User: The target is the RNA polymerase sigma factor 70 region 4 type 2 domain-containing protein from Paenibacillus larvae.

Target sequence: MEEQIRNDILHQAINQLKPKYRQIIIEFYFQEKPYKEIAQRLGLSQQALAQTLFRARKKLLHYFSKKWGRQTP

Starting antibody Fv, numbered sequentially along each chain: VH: EVQLVQSGGGLVQPGRSLRLSCTASGFNSSSSWVSWVRQAPGKGLEWVGFIRNKANGYTTEYAASVKGRFTISRDDSKSIAYLQMNSLKTEDTAVYYCTRLSDFSSYWGQGTLVTVSS VL: DVVMTQSPLSLPVTPGEPASISCRSSQSLVRRIFSPRYDWYLQKPGQSPQLLIYLEVVRFSGVPDRFSGSGSGTDFTLKISRVEAEDVGVYYCMQGFEEPPITFGPGTKVDIK

A model of the two together, with the target as the first chain:
């Protein structure tokens, strides 16, 4: 029950991300693509991608936390 | 330069208490989280617990092995963090490291030996 | 909780040759989003651990470029392109930051043959 609610809220938060951030999150965390593959596609160094992905993740969890607070006391 | 200076270790008997201190200098330490990591003699690194920063409400988390016995606190006005260790056991014998964690960094203190022996 | 494994646990090396250390996390994909920090630390003999690589691939300030990280999914690797005598010590992978617990691999002891 609560795990299902958490997954639903996570997907809602993913959909709030800007398209570039959403795609990087999906490719890395859900499709398990390596840093090298994603970085090559985007024309970035792996280090620049890692920092961008970290920022995308923090934005994702910011949206998640706000939606989670609305659903749970 | 960035420094984490630790104090407060020593030899104590089982059941007794110790408080470790960790003082930060050379950076804005108030935004970092403070983590304690220990290393038993000849063993690997084991996370003990952390305290979050003010923005996250100074909340704490502990490893199961120490929960209920250890307490982490911090005083940002003095840039100090503390590890209060109560009801010490022989298996708590270790070098204790304080660490200051941020998104893109990790700073470690010099380590403080705690020996719990009869 | 999250289990971190490392391979090998002992790695004798010849100076000038490459070295590779692997780490694997038991963390689920969804839970990995909540705890994204994967780091490599080196503990030289008699010293505190020091950060080498954070976020799997980013060298920390002052770390030589002979050290590199890579990763995908829950697997990541530290490589040393040419080992130097000063590189001896125990290498730990670590996961965690905002979502506890923080966990370390068992360590890989790198020694000169």
């Amino acid at each position: 029950m609560e795990e299902q609610i958490r997954n639903d809220i996570l997907h809602q938060a993913i959909n709030q991300l800007k398209p570039k951030y959403r795609q990087i999150i999906i490719e890395f965390y859900f499709q398990e693509k390596p840093y090298k593959e994603i970085a090559q596609r985007l024309g970035l160094s792996q280090q620049a991608l890692a920092q961008t992905l970290f920022r995308a993740r923090k934005k994702l969890l910011h949206y998640f936390s706000k939606k989670w607070g609305r659903q749970t006391p | 330069e960035v420094q984490l200076v630790q104090s407060g270790g020593g030899l104590v008997q089982p059941g007794r208490s110790l408080r470790l201190s960790c003082t930060a200098s050379g950076f804005n330490s108030s935004s970092s989280w403070v983590s304690w990591v220990r290393q038993a003699p000849g063993k690997g690194l084991e996370w003990v617990g952390f305290i979050r920063n003010k923005a996250n409400g100074y909340t704490t988390e502990y490893a199961a092995s120490v929960k209920g016995r250890f307490t982490i606190s911090r005083d940002d006005s003095k840039s100090i963090a503390y590890l209060q260790m109560n009801s010490l056991k022989t298996e708590d014998t270790a070098v204790y490291y304080c660490t200051r964690l941020s998104d893109f960094s990790s700073y470690w203190g010099q380590g403080t030996l705690v020996t719990v022996s009869s | 909780d999250v289990v971190m494994t490392q391979s090998p646990l002992s790695l004798p090396v010849t100076p000038g040759e490459p070295a590779s250390i692997s780490c694997r996390s038991s963390q689920s994909l969804v839970r990995r989003i909540f705890s994204p920090r994967y780091d490599w630390y080196l503990q030289k003999p008699g010293q505190s651990p020091q950060l080498l690589i954070y976020l799997e691939v980013v060298r920390f300030s002052g770390v030589p470029d002979r050290f590199s990280g890579s990763g995908s999914g829950t697997d990541f690797t530290l490589k040393i392109s040419r080992v130097e005598a000063e590189d001896v010590g125990v290498y730990y992978c670590m996961q965690g930051f905002e979502e506890p617990p923080i966990t370390f691999g068992p360590g890989t002891k790198v020694d000169i043959k």

Model: Every structure and binding outcome here is a computed prediction, not a measurement.

User: Does mutating light R to L at position 32, F to G at position 34 and E to L at position 56 improve binding, or is it a liability?

Model: It's a predicted liability, so the starting design remains the reference. There, light R32 rests against target F28 and Y29, light F34 against target L61 and F64, and light E56 against target Y35. The variant has no reliable pose. Removing the ring from a hydrophobic patch may hurt, but the mutations cannot be judged separately.

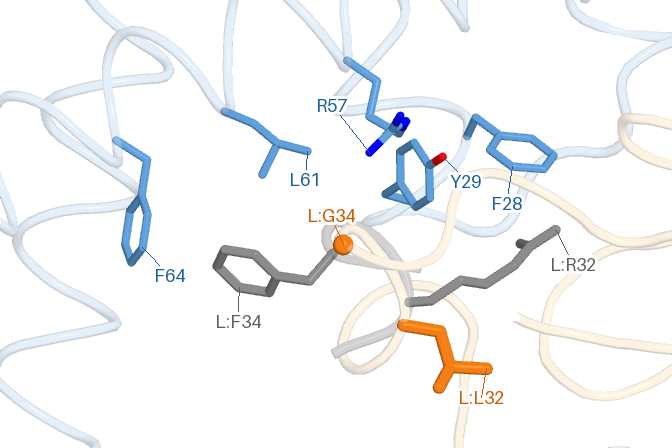
Light R to L at position 32 and F to G at position 34 near target F28, Y29, L61 and F64, with old side chains gray, new ones orange and target residues blue. Only one of the repeated predictions is pictured each time, with dashes for its possible hydrogen bonds; the text follows the consensus of the predictions, so the two can differ.

User: Is light L to V at position 55 an upgrade?

Model: No, a predicted downgrade. Light L55, in CDR-L2, lies against target A50 and F54 and makes a backbone hydrogen bond to target Y35. The variant's placement is uncertain, but the shorter valine may fail to reach that nonpolar surface.

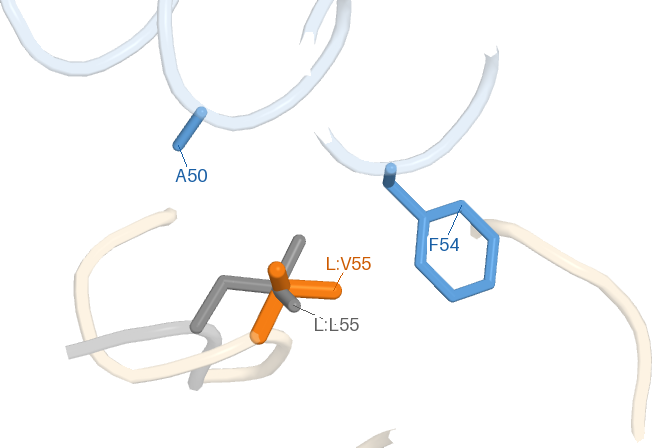
Light L to V at position 55, with target A50 and F54.

User: Is binding better after light I to Y at position 33, or not?

Model: It's predicted to be far worse. Light I33, in CDR-L1, nestles among target L10, Y29, F30 and L61, with a backbone hydrogen bond to target R57. No dependable structure emerges for the variant. Tyrosine may be too bulky and polar for this hydrophobic pocket.

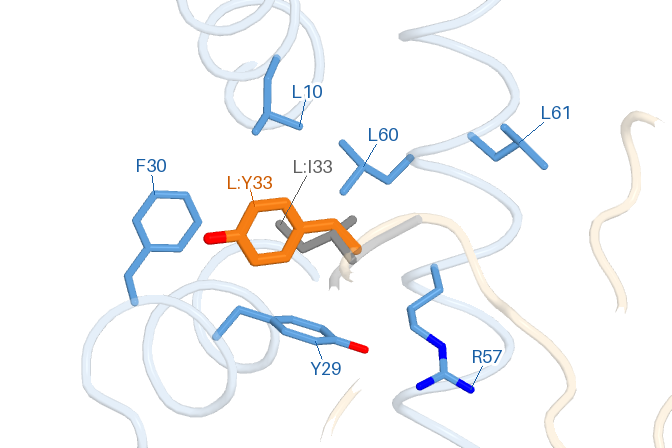
Light I to Y at position 33, among target L10, Y29, F30, R57 and L61.

User: How does heavy S to D at position 102 fare against the reference?

Model: It fares better in the predictions and becomes the reference. Neither residue at this CDR-H3 position touches the target consistently, so direct contacts don't explain the gain. Neighbouring heavy D103 pairs with target K58, and extra negative charge might suit that basic region.

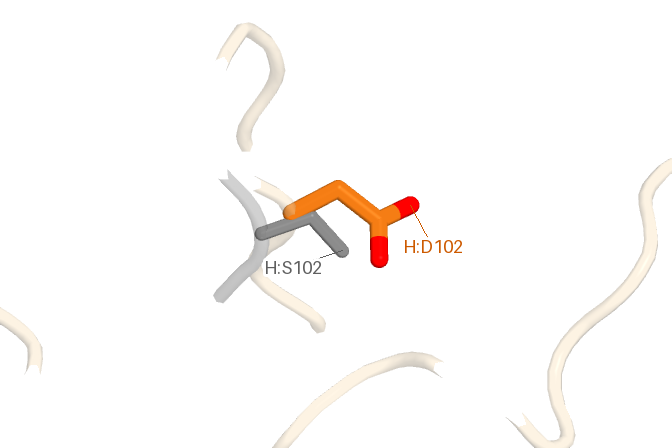
Heavy S to D at position 102, with no target residue close enough to draw.

User: Is heavy D to W at position 103, with light R to M at position 32 and I to L at position 33, favourable for binding?

Model: No, it's predicted to be strongly unfavourable. In the reference, heavy D103 touches target F54 and forms a salt bridge with target K58, which tryptophan cannot make. Light R32 meets target F28 and Y29, while light I33 fits against target Y29, F30, R57, L60 and L61. Lost charges or altered shape could matter, but the variant cannot be placed reliably and no single mutation takes the blame.

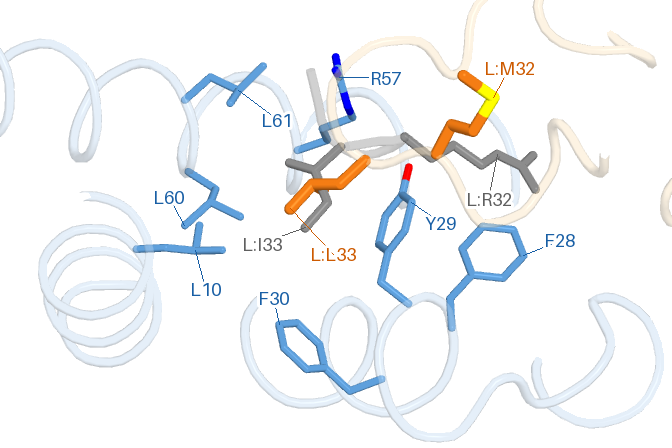
Light I to L at position 33 and R to M at position 32, near target F28, Y29, F30, R57 and L61.

User: Rank light L to Y at position 29 against the reference: which binds more strongly?

Model: The reference is predicted to bind more strongly. Light L29 touches target E32, whereas tyrosine finds no steady partner. Elsewhere, light I33 loses target L61, light P36 loses target F54, and light E56 loses a hydrogen bond to target Y35. The larger ring may disturb how the light chain sits.

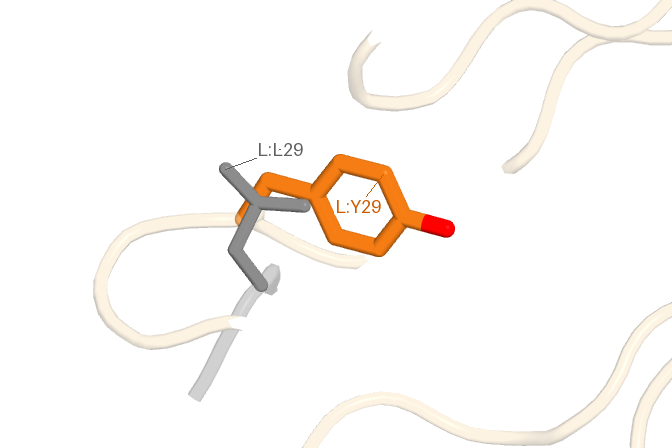
Light L to Y at position 29, with the old binder laid onto the new pose and no target residue near enough to draw.

User: Does light V to G at position 58 improve binding, or is it a liability?

Model: It's a liability in the predictions. Light V58, in CDR-L2, leans on target Q47. The variant's binding geometry is unresolved, but glycine removes the side chain and may also loosen the loop.

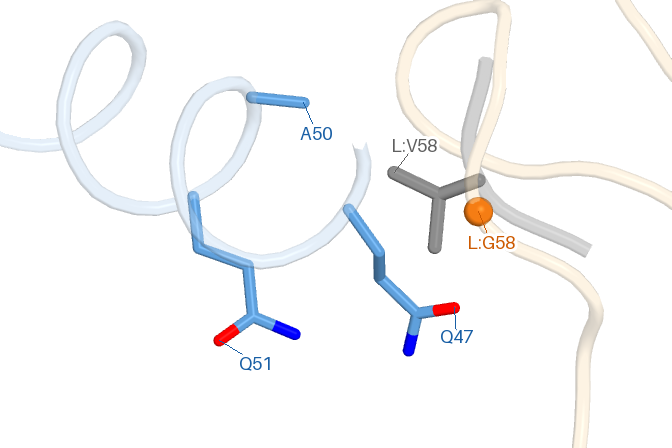
Light V to G at position 58, with target Q47, A50 and Q51.

User: Is light V to N at position 58 an upgrade?

Model: No, it's modelled as a downgrade. Asparagine keeps the contact with target Q47 and adds a hydrogen bond to target Q51, but heavy F104 loses its contact with that glutamine. Light L29 shifts from target E32 to F30, light R32 trades target F28 for a salt bridge with target E32, and light F34 gains target L10. New polar bonds don't guarantee a gain when the interface rearranges. Together with the glycine result, this suggests that valine's compact, nonpolar shape suits the site.

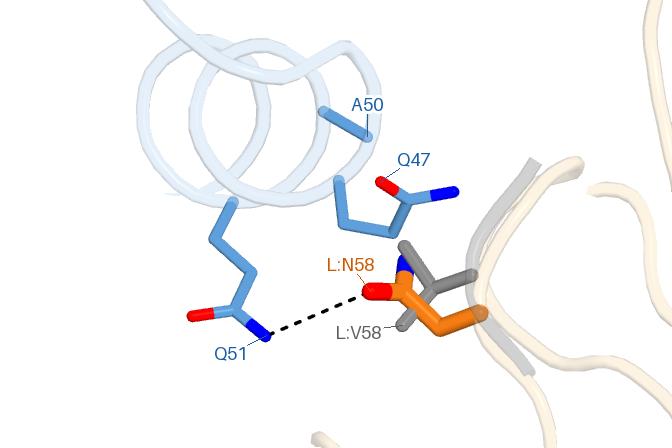
Light V to N at position 58, with target Q47, A50 and Q51.

User: Is binding better after heavy D to T at position 103, with light Y to L at position 54 and V to L at position 58?

Model: No, predicted binding is far worse. Threonine cannot keep the salt bridge from heavy D103 to target K58, and leucine lacks the hydroxyl of light Y54, a framework residue that hydrogen bonds to target Q51. Light position 58 also grows beside target Q47. With no trustworthy pose, any of these could contribute.

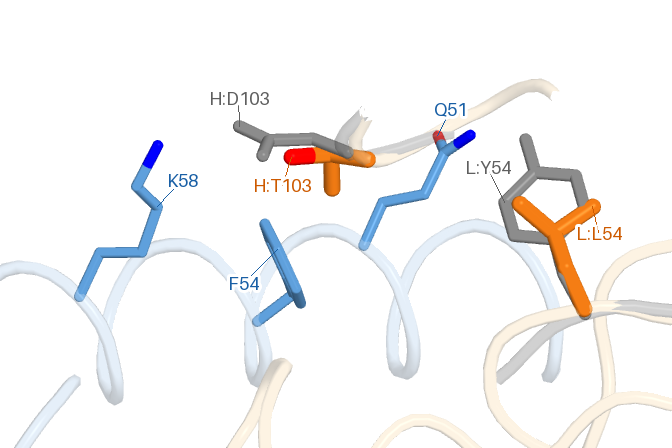
Heavy D to T at position 103 and light Y to L at position 54, laid onto the earlier design's pose beside target Q51, F54 and K58.

User: How does light P to L at position 36 fare against the reference?

Model: It's predicted to fare better, and is carried forward. Like proline, leucine at this CDR-L1 position touches target F54 and R57, but it also reaches target K58 and makes a backbone hydrogen bond to target R57. A longer side chain and a freer backbone plausibly help. Nearby, light V30 gains target R6, light F34 gains target L60, and light L29 moves from target E32 to F30, while light R32 loses target F28 and light I33 loses target L61.

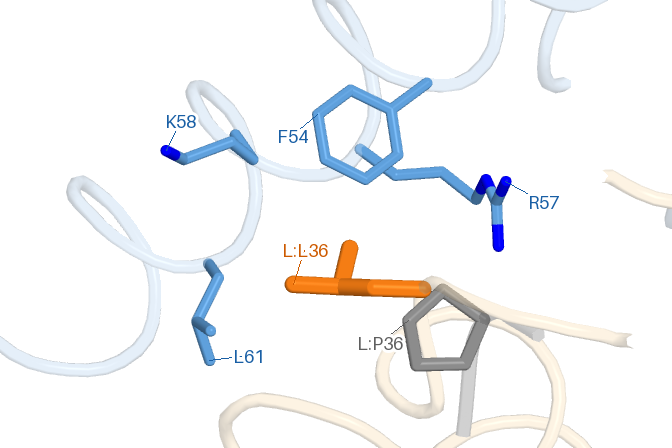
Light P to L at position 36, with target F54, R57, K58 and L61.

User: Is light E to Y at position 98 a favourable change?

Model: It's predicted to be neutral, so the reference stands. Light E98, in CDR-L3, forms a salt bridge with target K58. Tyrosine hydrogen bonds to that lysine instead and lies against both it and target L61. The added packing seems to offset the lost charge pair.

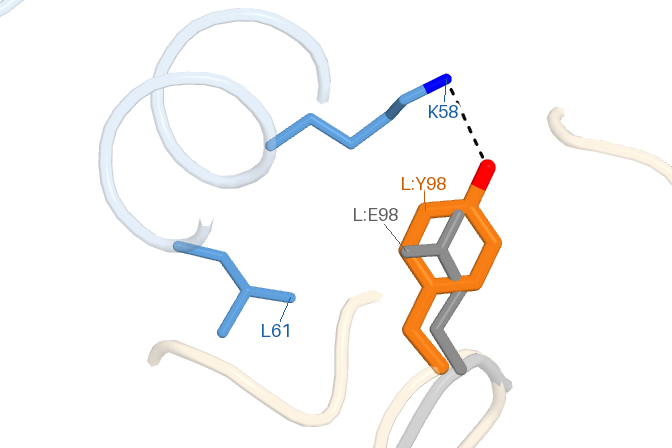
Light E to Y at position 98, with target K58 and L61.

User: Rank a design with light V to I at position 30, E to Y at position 98 and E to Q at position 99 against the reference: which binds more strongly?

Model: The variant appears stronger in the predictions and becomes the reference. Light I30 keeps valine's contact with target R6 and adds target L10. Light Y98 again swaps a salt bridge for a hydrogen bond and packing, and light position 99 moves from target L61 to P73. Light F34 also gains target P73, though light Y54 loses its bond to target Q51 and light F97 leaves target F54. Since the tyrosine alone is neutral, the gain probably needs at least one of its companions.

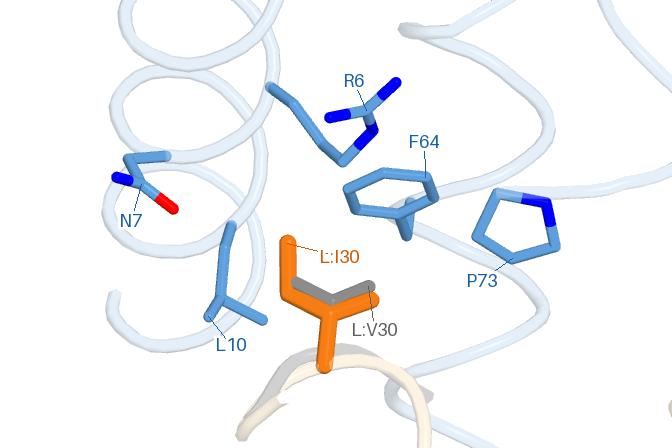
Light V to I at position 30, with target R6, N7, L10, F64 and P73.

User: Does mutating light L to Q at position 36, L to Y at position 55 and E to Y at position 56 improve binding, or is it a liability?

Model: It's a large predicted liability. Light Q36 still touches and hydrogen bonds to target R57 but loses target F54. Light Y55 keeps target F54 while giving up target A50 and Q51. Light Y56 lies against target F28 and Y35 without glutamate's hydrogen bond to the latter. The heavy D103 salt bridge and light Y98 packing with target K58 also disappear, as does the light Q99 contact with target P73. The combination seems to spoil the fit around target F54.

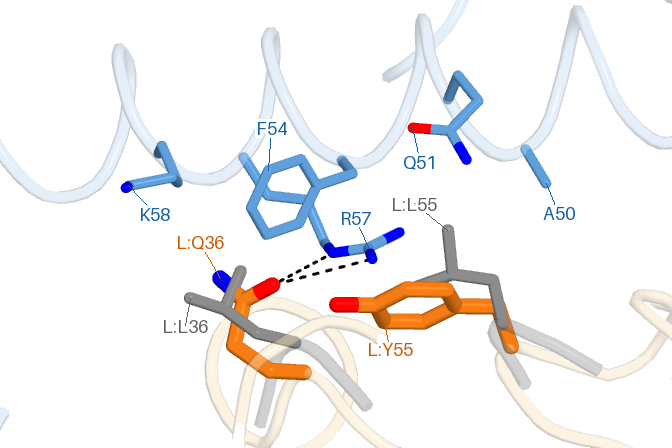
Light L to Y at position 55 and L to Q at position 36, with target A50, Q51, F54, R57 and K58.

User: Is heavy N to T at position 28 an upgrade?

Model: No, more of a predicted sidegrade, and it isn't kept. Neither side chain at this CDR-H1 position holds a contact with the target, which fits the lack of effect.

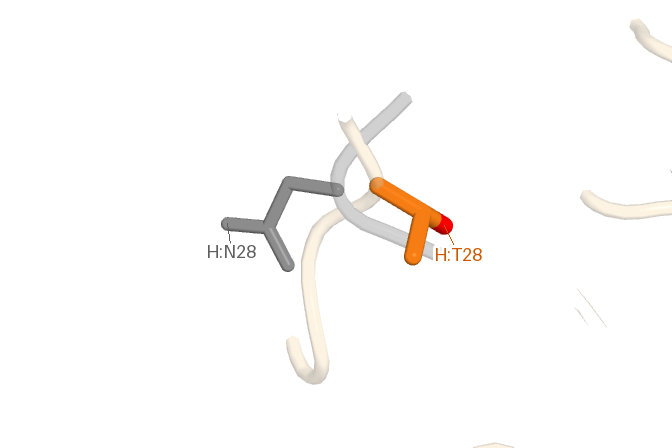
Heavy N to T at position 28, with no target residue close enough to show.

User: Is binding better after light F to E at position 34, or not?

Model: It's expected to be worse. Light F34 sits among target L10, L60, L61, F64 and P73. Glutamate retains only target L61 from that group and forms a salt bridge with target R6. Light I33 gains target L60 and light L36 gains target L61, while light Q99 loses target P73. A charge pair apparently cannot replace an aromatic ring in this hydrophobic patch.

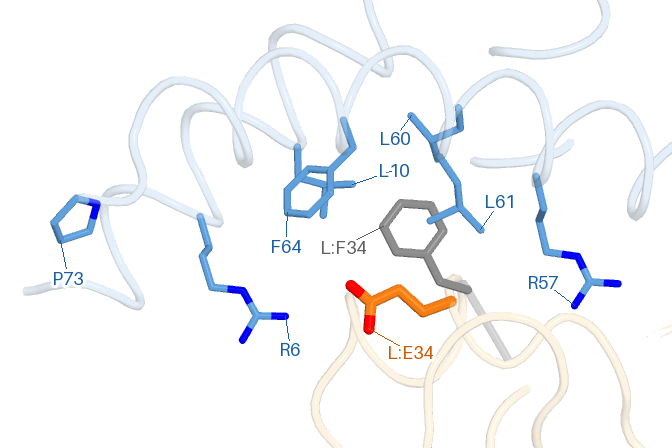
Light F to E at position 34, with target R6, L10, L60, L61, F64 and P73.

User: How does a design with light L to V at position 29, I to R at position 33 and L to M at position 36 fare against the reference?

Model: It fares far worse in the predictions. In the reference, light L29 touches target Y29 and F30, light I33 touches target L10, Y29 and R57, and light L36 touches target F54 and R57. The variant has no convincing pose. Arginine in a largely nonpolar pocket beside positively charged target R57 is a plausible cause, though its effect isn't isolated.

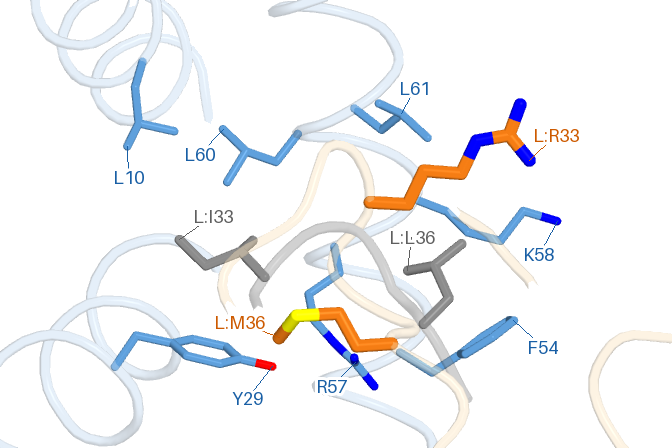
Light L to M at position 36 and I to R at position 33, laid onto the earlier design's pose near target L10, Y29, F54 and R57.

User: Which design is best overall?

Model: The one carrying heavy D102 and light I30, L36, Y98 and Q99. It is predicted to bind far better than the start, with a confidently modelled interface.

Final sequence: VH: EVQLVQSGGGLVQPGRSLRLSCTASGFNSSSSWVSWVRQAPGKGLEWVGFIRNKANGYTTEYAASVKGRFTISRDDSKSIAYLQMNSLKTEDTAVYYCTRLDDFSSYWGQGTLVTVSS VL: DVVMTQSPLSLPVTPGEPASISCRSSQSLIRRIFSLRYDWYLQKPGQSPQLLIYLEVVRFSGVPDRFSGSGSGTDFTLKISRVEAEDVGVYYCMQGFYQPPITFGPGTKVDIK

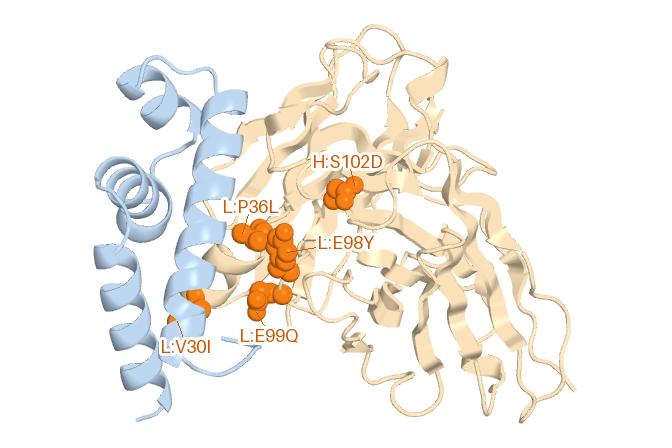
The whole final complex, with the target pale blue, the binder pale orange and side chains that differ from the start as orange spheres.

User: What does this target want from a binder?

Model: The predictions favour a hydrophobic CDR-L1: light I33 against target L10 and Y29, aromatic light F34 against target L60, L61 and F64, and light L36 against target F54 and R57. In CDR-L2, they favour light L55 on target A50 and F54 and light V58 on target Q47, with light E56 hydrogen bonding to target Y35.

Acidic residues appear to suit CDR-H3, where heavy D103 pairs with target K58 and heavy D102 helps without a steady contact. Light I30, Y98 and Q99 are favoured as a set. The evidence for heavy D103 and light E56 is less direct, since they change only alongside other positions.

On the light chain, the predictions argue against tyrosine at 29 or 33, glutamate at 34, valine at 55, and glycine or asparagine at 58. They favour preserving close nonpolar fit over adding a hydrogen bond or salt bridge at its expense.